# Substitutions in a minibinder against UPF0178 protein EDD62_1522

The binder covered a largely helical surface of the Staphylococcaceae UPF0178 protein EDD62_1522. Aspartates bordered a hydrophobic patch on one side, and on the other a long helix presented a tyrosine among basic residues.

Target sequence: MNIIVDGDACPVISEVIDCAQYRNCVVTIVRSYHHYTTSEYPSFVTMKYVDDGPDAVDFEIVKNSLMHDIVITQDYGLASLLLNKNVIVVHHTGLIIDHDNIDRLLIQRYESAKIRRQHQKSRIKGPKKLTTQDKNMFKKKLLQIIERYEH

Starting minibinder, 93 residues: MEEEEEEKELALKDFAGIFMRFATRVPLENLTEEQIDKNLDKLLKLGRSFYKDSEEFEKVAKKYFKEFAKAGGDPDESLKLFLKMRRELRKLQ

Predicted starting complex, target first:
Amino acid sequence: MNIIVDGDACPVISEVIDCAQYRNCVVTIVRSYHHYTTSEYPSFVTMKYVDDGPDAVDFEIVKNSLMHDIVITQDYGLASLLLNKNVIVVHHTGLIIDHDNIDRLLIQRYESAKIRRQHQKSRIKGPKKLTTQDKNMFKKKLLQIIERYEH
Amino acid sequence: MEEEEEEKELALKDFAGIFMRFATRVPLENLTEEQIDKNLDKLLKLGRSFYKDSEEFEKVAKKYFKEFAKAGGDPDESLKLFLKMRRELRKLQ
Repeated sequence: MNIIVDGDACPVISEVIDCAQYRNCVVTIVRSYHHYTTSEYPSFVTMKYVDDGPDAVDFEIVKNSLMHDIVITQDYGLASLLLNKNVIVVHHTGLIIDHDNIDRLLIQRYESAKIRRQHQKSRIKGPKKLTTQDKNMFKKKLLQIIERYEH
Repeated sequence: MEEEEEEKELALKDFAGIFMRFATRVPLENLTEEQIDKNLDKLLKLGRSFYKDSEEFEKVAKKYFKEFAKAGGDPDESLKLFLKMRRELRKLQ
């Protein structure tokens, strides 16, 4: 089973690795060179570095993803492309992004961003930081997805 | 603050996806300028507040709507159009 991570924007890389450990999973983390690290990762994890162009990570993810691969991303535009290839797309909250919900997700994010731009004078609170509970919920949901599609 | 800016950037990047998915639901015979204006009115209104040159935004949006509709959901063509649209929209920000 292949899990591909949008590594420039993913807040749950460690949690993905934890879920894949002790399973028949390979994890590929796609990053631009701006995020280069010398950290060591387990043998089932591959770091794929691409040029710093604004679309290079997206291009690499779409070109290397296959039907029934799992891609972790919060980029709904990228998700839209991946759904055309029958890739399983998972948000960092553990939500499966699919044909039934992606249009709503796209519009909701846009409307939220528009409201924040128009209300610079107001004190509209931005997105919350991920808590330990949020990360544990992601792990639980990703494990359920892995188990569902292993067989 | 920094998380707010990341989400705003993601929302701006999402336009190519919005237009791609919407265009795949429109029959090719509905690509006249009049039908494009009718089909895109809501999406164009959504985009105007993010771009300094709203007239140029609308030109880019209408161009890529036609191109996505003609691609008919082909994965390779859609990827090329998606990346091109993102590049053009970045120039307008």

All structures and binding effects described here were predicted, and none was measured. Each step began from the running best, and substitutions were carried forward only where stated.

## Step 1: L46K

Binder L46, in helix 2, lay against target Y110 and E111, with a backbone hydrogen bond to Y110. Lysine was computed to be unfavorable. The variant could not be placed reliably, so a penalty for putting charge against the tyrosine was only a guess.

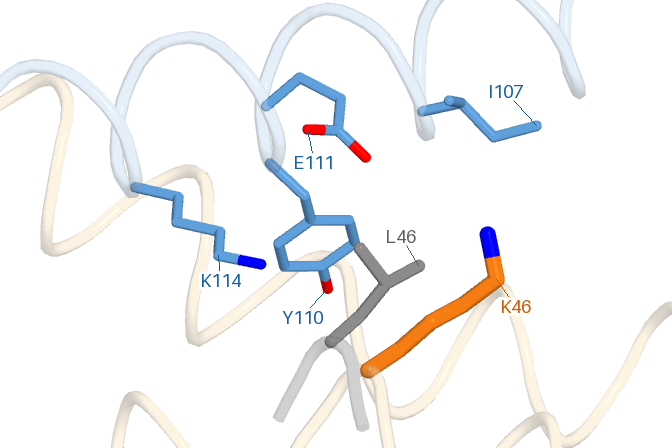
L46K, with the old side chain gray, the new one orange, and target I107, Y110, E111 and K114 blue. Here and below, any dashes link polar atoms that lie close in one sampled model; a bond that most other predictions lack is treated as absent in the text.

## Step 2: R25K

Lysine replaced binder R25, a loop residue salt-bridged to target D103. The substitution was expected to reduce affinity. Although the charge was conserved, no dependable pose emerged to show why.

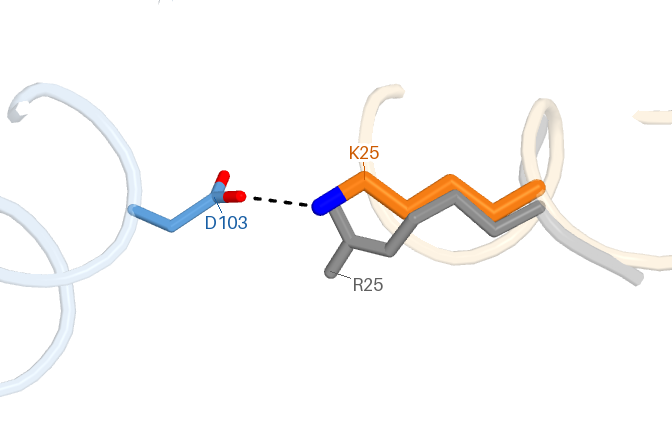
R25K beside target D103.

## Step 3: S49G

Binder loop residue S49 only grazed target Y110, K114 and Q118. With glycine, the modelled interface improved greatly, giving a new running best. G49 merely brushed target Q118, so the benefit may have come from a loop conformation that glycine adopts more easily.

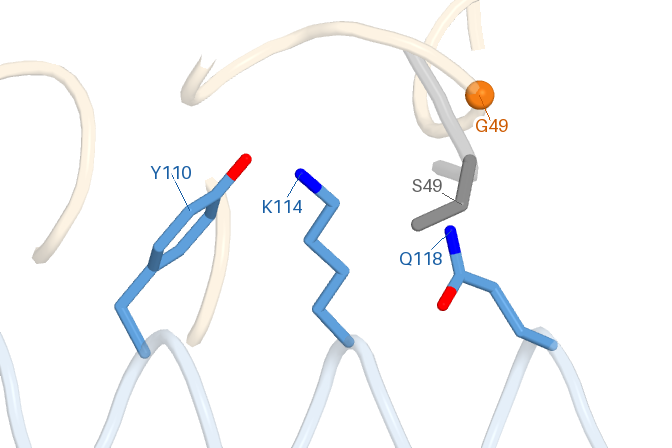
S49G with target Y110, K114 and Q118.

## Step 4: G49R

That glycine, just within reach of target Q118, next became arginine. The modelled interface deteriorated sharply. R49 met target K114, but binder A11 and I18 lost their contacts with target Y110 and I107, respectively. A side chain here plausibly strained the loop and shifted the binder.

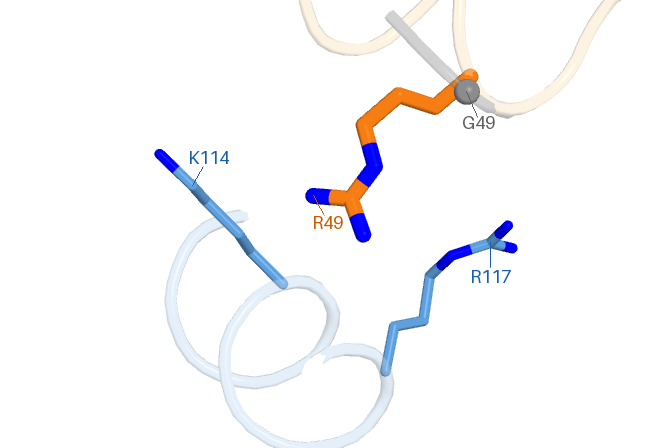
G49R near target K114 and R117, with the old binder superposed on the new pose.

## Step 5: E7D, D14P and Q93D

Binder E7 paired with target R116, D14 paired with target R109 and touched L106, and the terminal Q93 skimmed target R117. Together the substitutions left predicted affinity about the same. Both salt bridges went, while D7 touched target R117, P14 lay against target L106, R109 and Y110, and D93 had no stable partner. New packing may have offset the lost ion pairs.

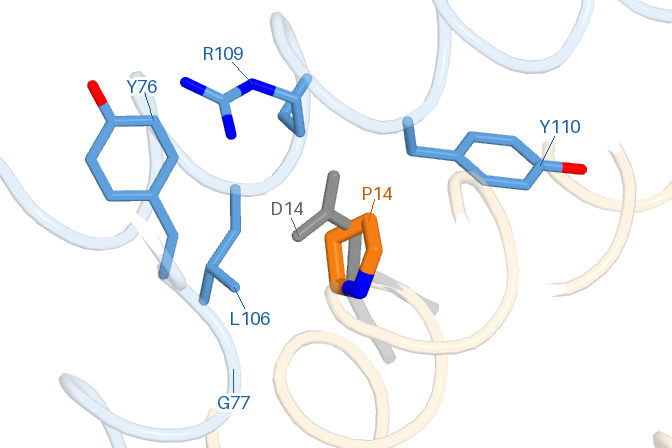
D14P among target Y76, G77, L106, R109 and Y110.

## Step 6: R21Q

From helix 1, binder R21 lay along target S80 and I102, hydrogen-bonded to H99 and formed a salt bridge with D103. Glutamine was computed to be strongly unfavorable. Of these partners it kept only S80, probably because a shorter, neutral side chain could neither span the site nor complement the aspartate.

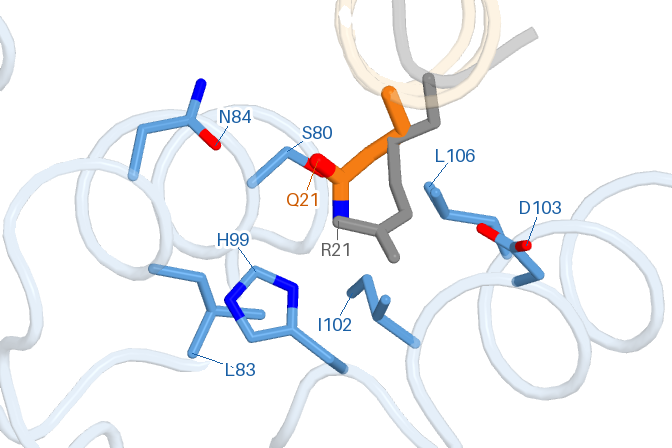
R21Q with target S80, H99, I102 and D103.

## Step 7: P75Y

Binder P75, in helix 4, rested on target N84 and K85. Tyrosine was expected to reduce affinity substantially. It reached target V62, L81 and K85, but binder L83 lost target F59, suggesting that the bulky ring changed how the helix sat.

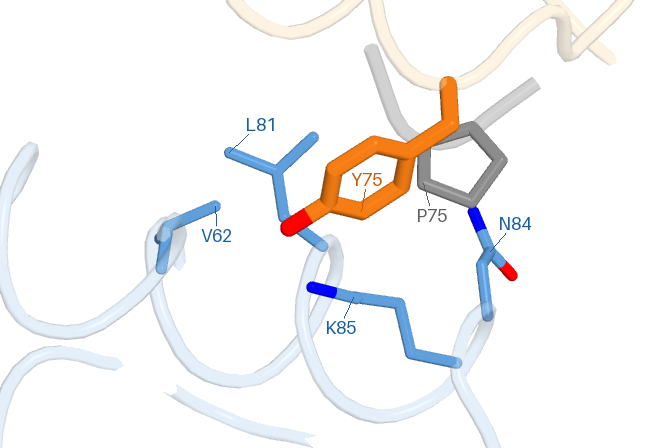
P75Y near target V62, L81, N84 and K85.

## Step 8: M20Q, G49N and P75Y

Binder M20 covered target S80 and L81, G49 lay at the edge of target Q118, and P75 met target N84 and K85. The combination was computed to be highly unfavorable and gave no trustworthy pose. P75Y had been costly alone, but the individual shares could not be separated here.

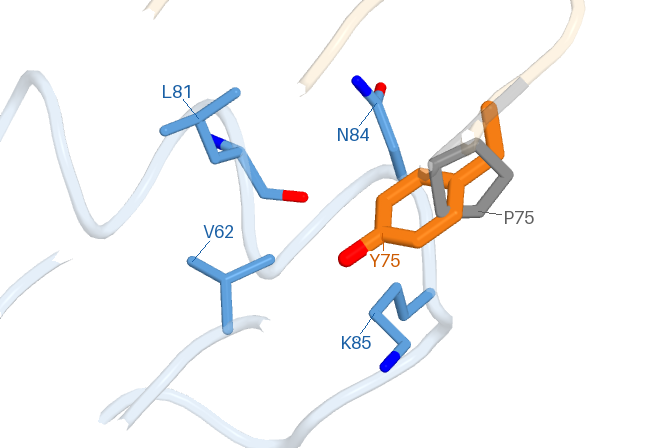
P75Y with target V62, L81, N84 and K85, the variant superposed on the earlier design's pose.

## Step 9: Q93L

The binder's last residue, Q93, made only glancing contact with target R117. Leucine was expected to enhance affinity and joined the running best. Its contact with R117 was just as marginal, while binder D76 gained a salt bridge to target K63. The local contacts did not explain the gain.

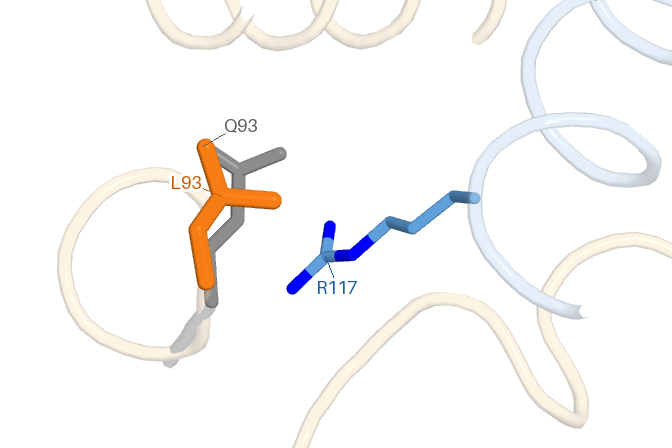
Q93L beside target R117.

## Step 10: K8Q, M20E and R21G

Binder K8 lay against the like-charged target R117, M20 against target S80 and L81, and R21 within its network around target D103. The modelled interface deteriorated severely, leaving the binder's placement uncertain. Losing R21 was a likely contributor, given step 6, and a carboxylate beside target L81 may have added to the cost.

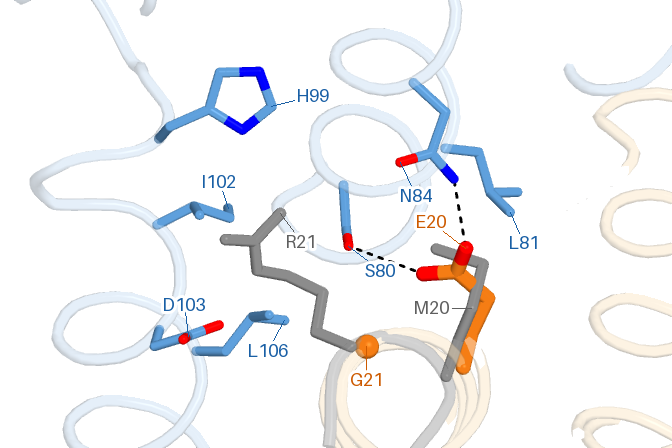
M20E and R21G with target S80, L81, H99, I102 and D103.

## Step 11: E6D, K13N and P75R

Binder E6 scarcely reached target K125, K13 bridged target D58 and D75, and P75 sat on target N84 and K85. This set was expected to reduce affinity greatly. D6 had no lasting contact, N13 traded the salt bridges for a hydrogen bond to target D75, and R75 approached target K85. Lost attraction and new repulsion probably both mattered.

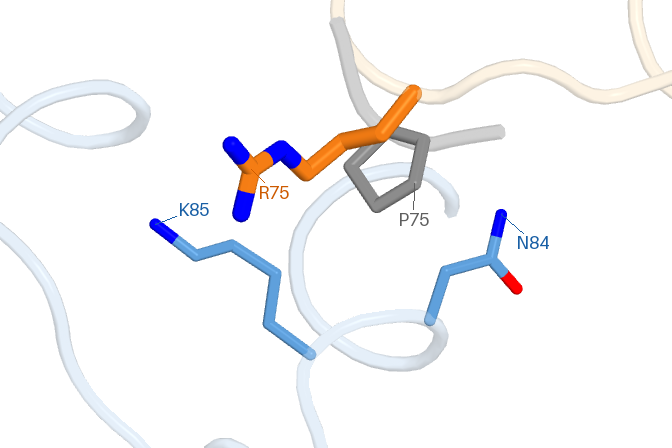
P75R beside target N84 and K85.

## Step 12: L10R, K13R and Y51F

Neither binder L10 nor Y51 held a steady target contact at this stage, while K13 paired with target D58 and D75. The trio was computed to be favorable and became the running best. R13 kept both bridges and added a hydrogen bond to the backbone of target P54. R10 lay against target R109 despite their like charges, and F51 stayed out of contact. Arginine's broader hydrogen bonding at position 13 offered a plausible explanation, but no variant isolated it.

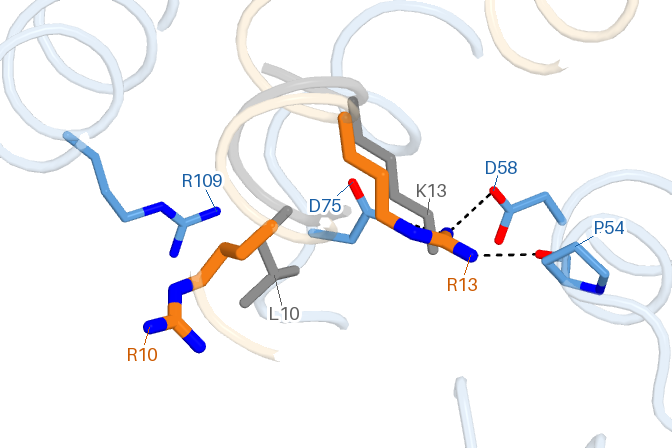
K13R and L10R with target P54, D58, D75 and R109.

## Step 13: K8L, E9I and L83I

Binder K8 touched target R117, E9 grazed target P54, and L83 leaned on target D55 and F59. With these substitutions, the modelled interface deteriorated. L8 and I83 kept their partners and I9 had none, while binder D76 and L79 both lost target K63. The branched isoleucines may have suited the helices less well.

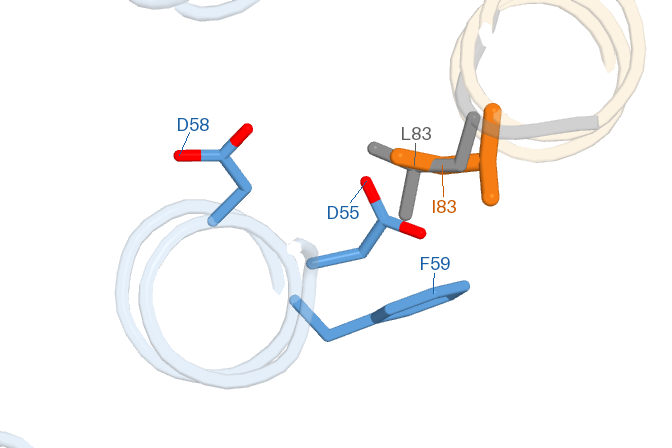
L83I against target D55, D58 and F59.

## Step 14: E7R, R21M and F50L

Binder E7 paired with target R116, R21 bonded to target H99 and D103, and F50 nestled among target Y110, K114 and R117. The changes were expected to reduce affinity. R7 disengaged, M21 retained packing without the polar bonds, and L50 made only faint contact. Any of these losses could have contributed.

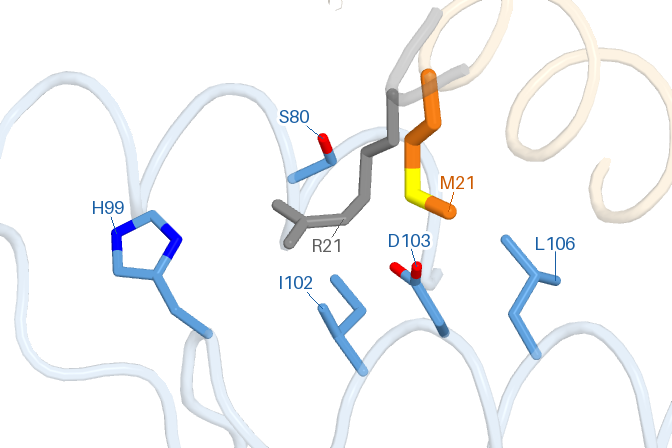
R21M with target S80, H99, I102, D103 and L106.

## Step 15: R25L, L79P and R86F

Binder R25 paired with target D103, L79 sat among target F59, V62, K63 and L81, and R86 bridged target D55 and D58. This combination was computed to be unfavorable. Those salt bridges vanished, P79 kept only target V62 and L81, and F86 simply rested on target D55. Proline may also have distorted helix 4.

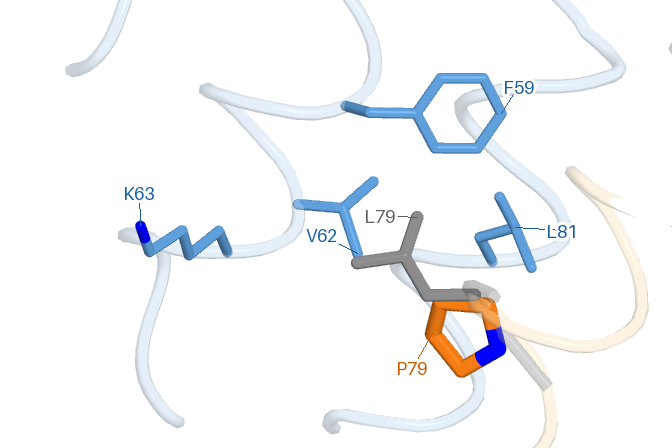
L79P with target F59, V62, K63 and L81.

## Step 16: G17A

In helix 1, binder G17 lightly touched target G77, S80 and L106. On adding a methyl group, the modelled interface deteriorated. A17 pressed against target L106, binder M20 lost target S80, and R21 moved its hydrogen bond from target H99 to S80. The fit was apparently too close for alanine.

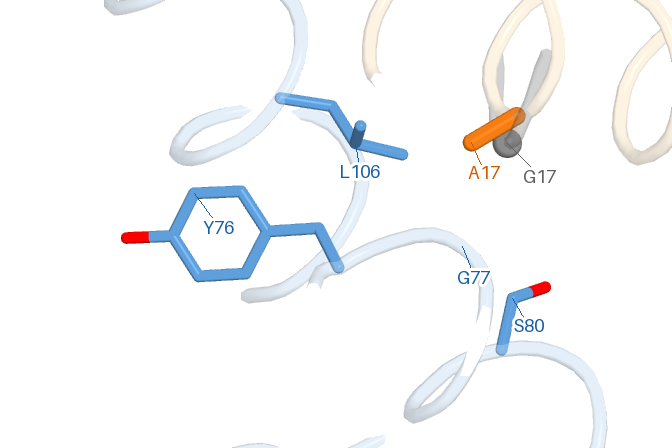
G17A facing target Y76, G77, S80 and L106.

## Step 17: R25W

Tryptophan replaced binder R25, still paired with target D103. Predicted affinity was essentially unchanged. W25 found no consistent partner, suggesting that this salt bridge was dispensable here and that its loss alone would be a poor explanation for steps 2 and 15.

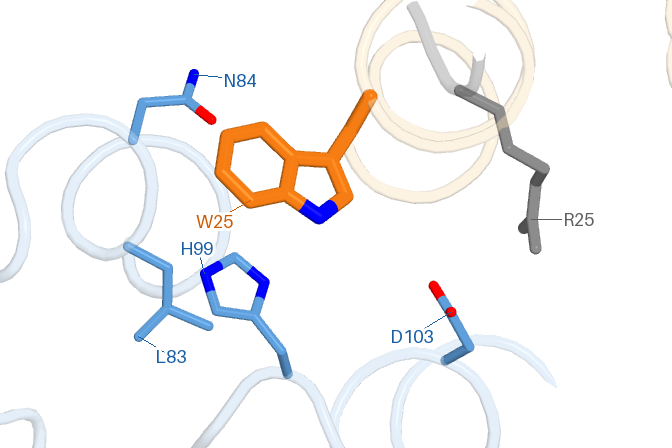
R25W near target L83, N84, H99 and D103.

## Step 18: F82W

Binder F82, in helix 4, lay over target G77 and L81. Tryptophan was expected to reduce affinity. It additionally reached target D58 and L78, but binder M20 lost target S80 and R21 lost target H99. As with G17A, added bulk seemed to disturb the neighboring contacts.

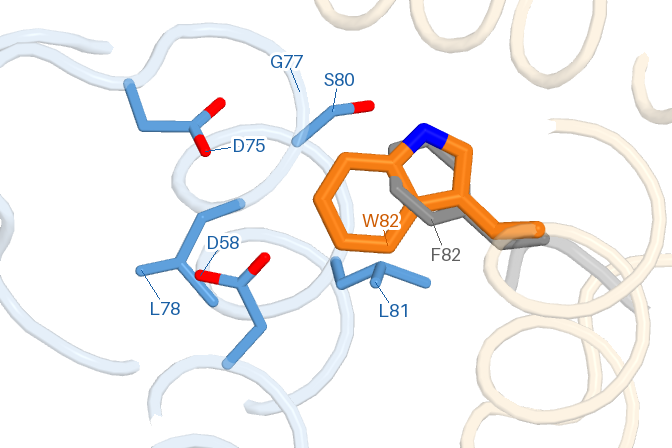
F82W with target D58, G77, L78 and L81.

## The resulting design

The overall best came from step 12 and carried L10R, K13R, S49G, Y51F and Q93L. Its interface was confidently modelled and greatly improved over the start.

Final sequence: MEEEEEEKERALRDFAGIFMRFATRVPLENLTEEQIDKNLDKLLKLGRGFFKDSEEFEKVAKKYFKEFAKAGGDPDESLKLFLKMRRELRKLL

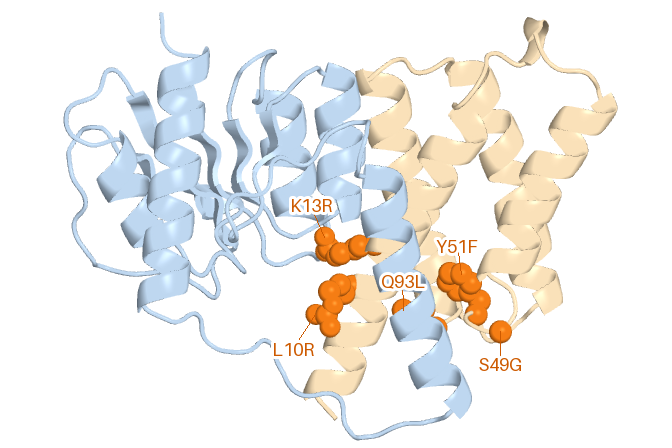
The whole complex, with the target pale blue, the binder pale orange and the substituted side chains as orange spheres.

## What this target wants from a binder

The predictions favored long, basic side chains facing the target's aspartates. Binder R21, reaching target H99 and D103, had the clearest support. Binder R13, R86, R87 and R90 served the target's D55, D58 and D75 cluster, although none was tested alone.

The preferred models also placed hydrophobic residues on two patches. Binder F15, I18, L46 and F50 surrounded target Y110, while binder M20, L79, F82 and L83 covered the surface around target F59 and L81. Glycine was favored at binder positions 17 and 49, proline at 75 and leucine at 93.

Some salt bridges appeared negotiable, including those of binder E7, D14 and R25, depending on the replacement. The predictions argued against neutralizing binder R21, putting lysine at 25 or 46, or adding bulk at 17, 49, 75 or 82, where new local contacts came with losses elsewhere.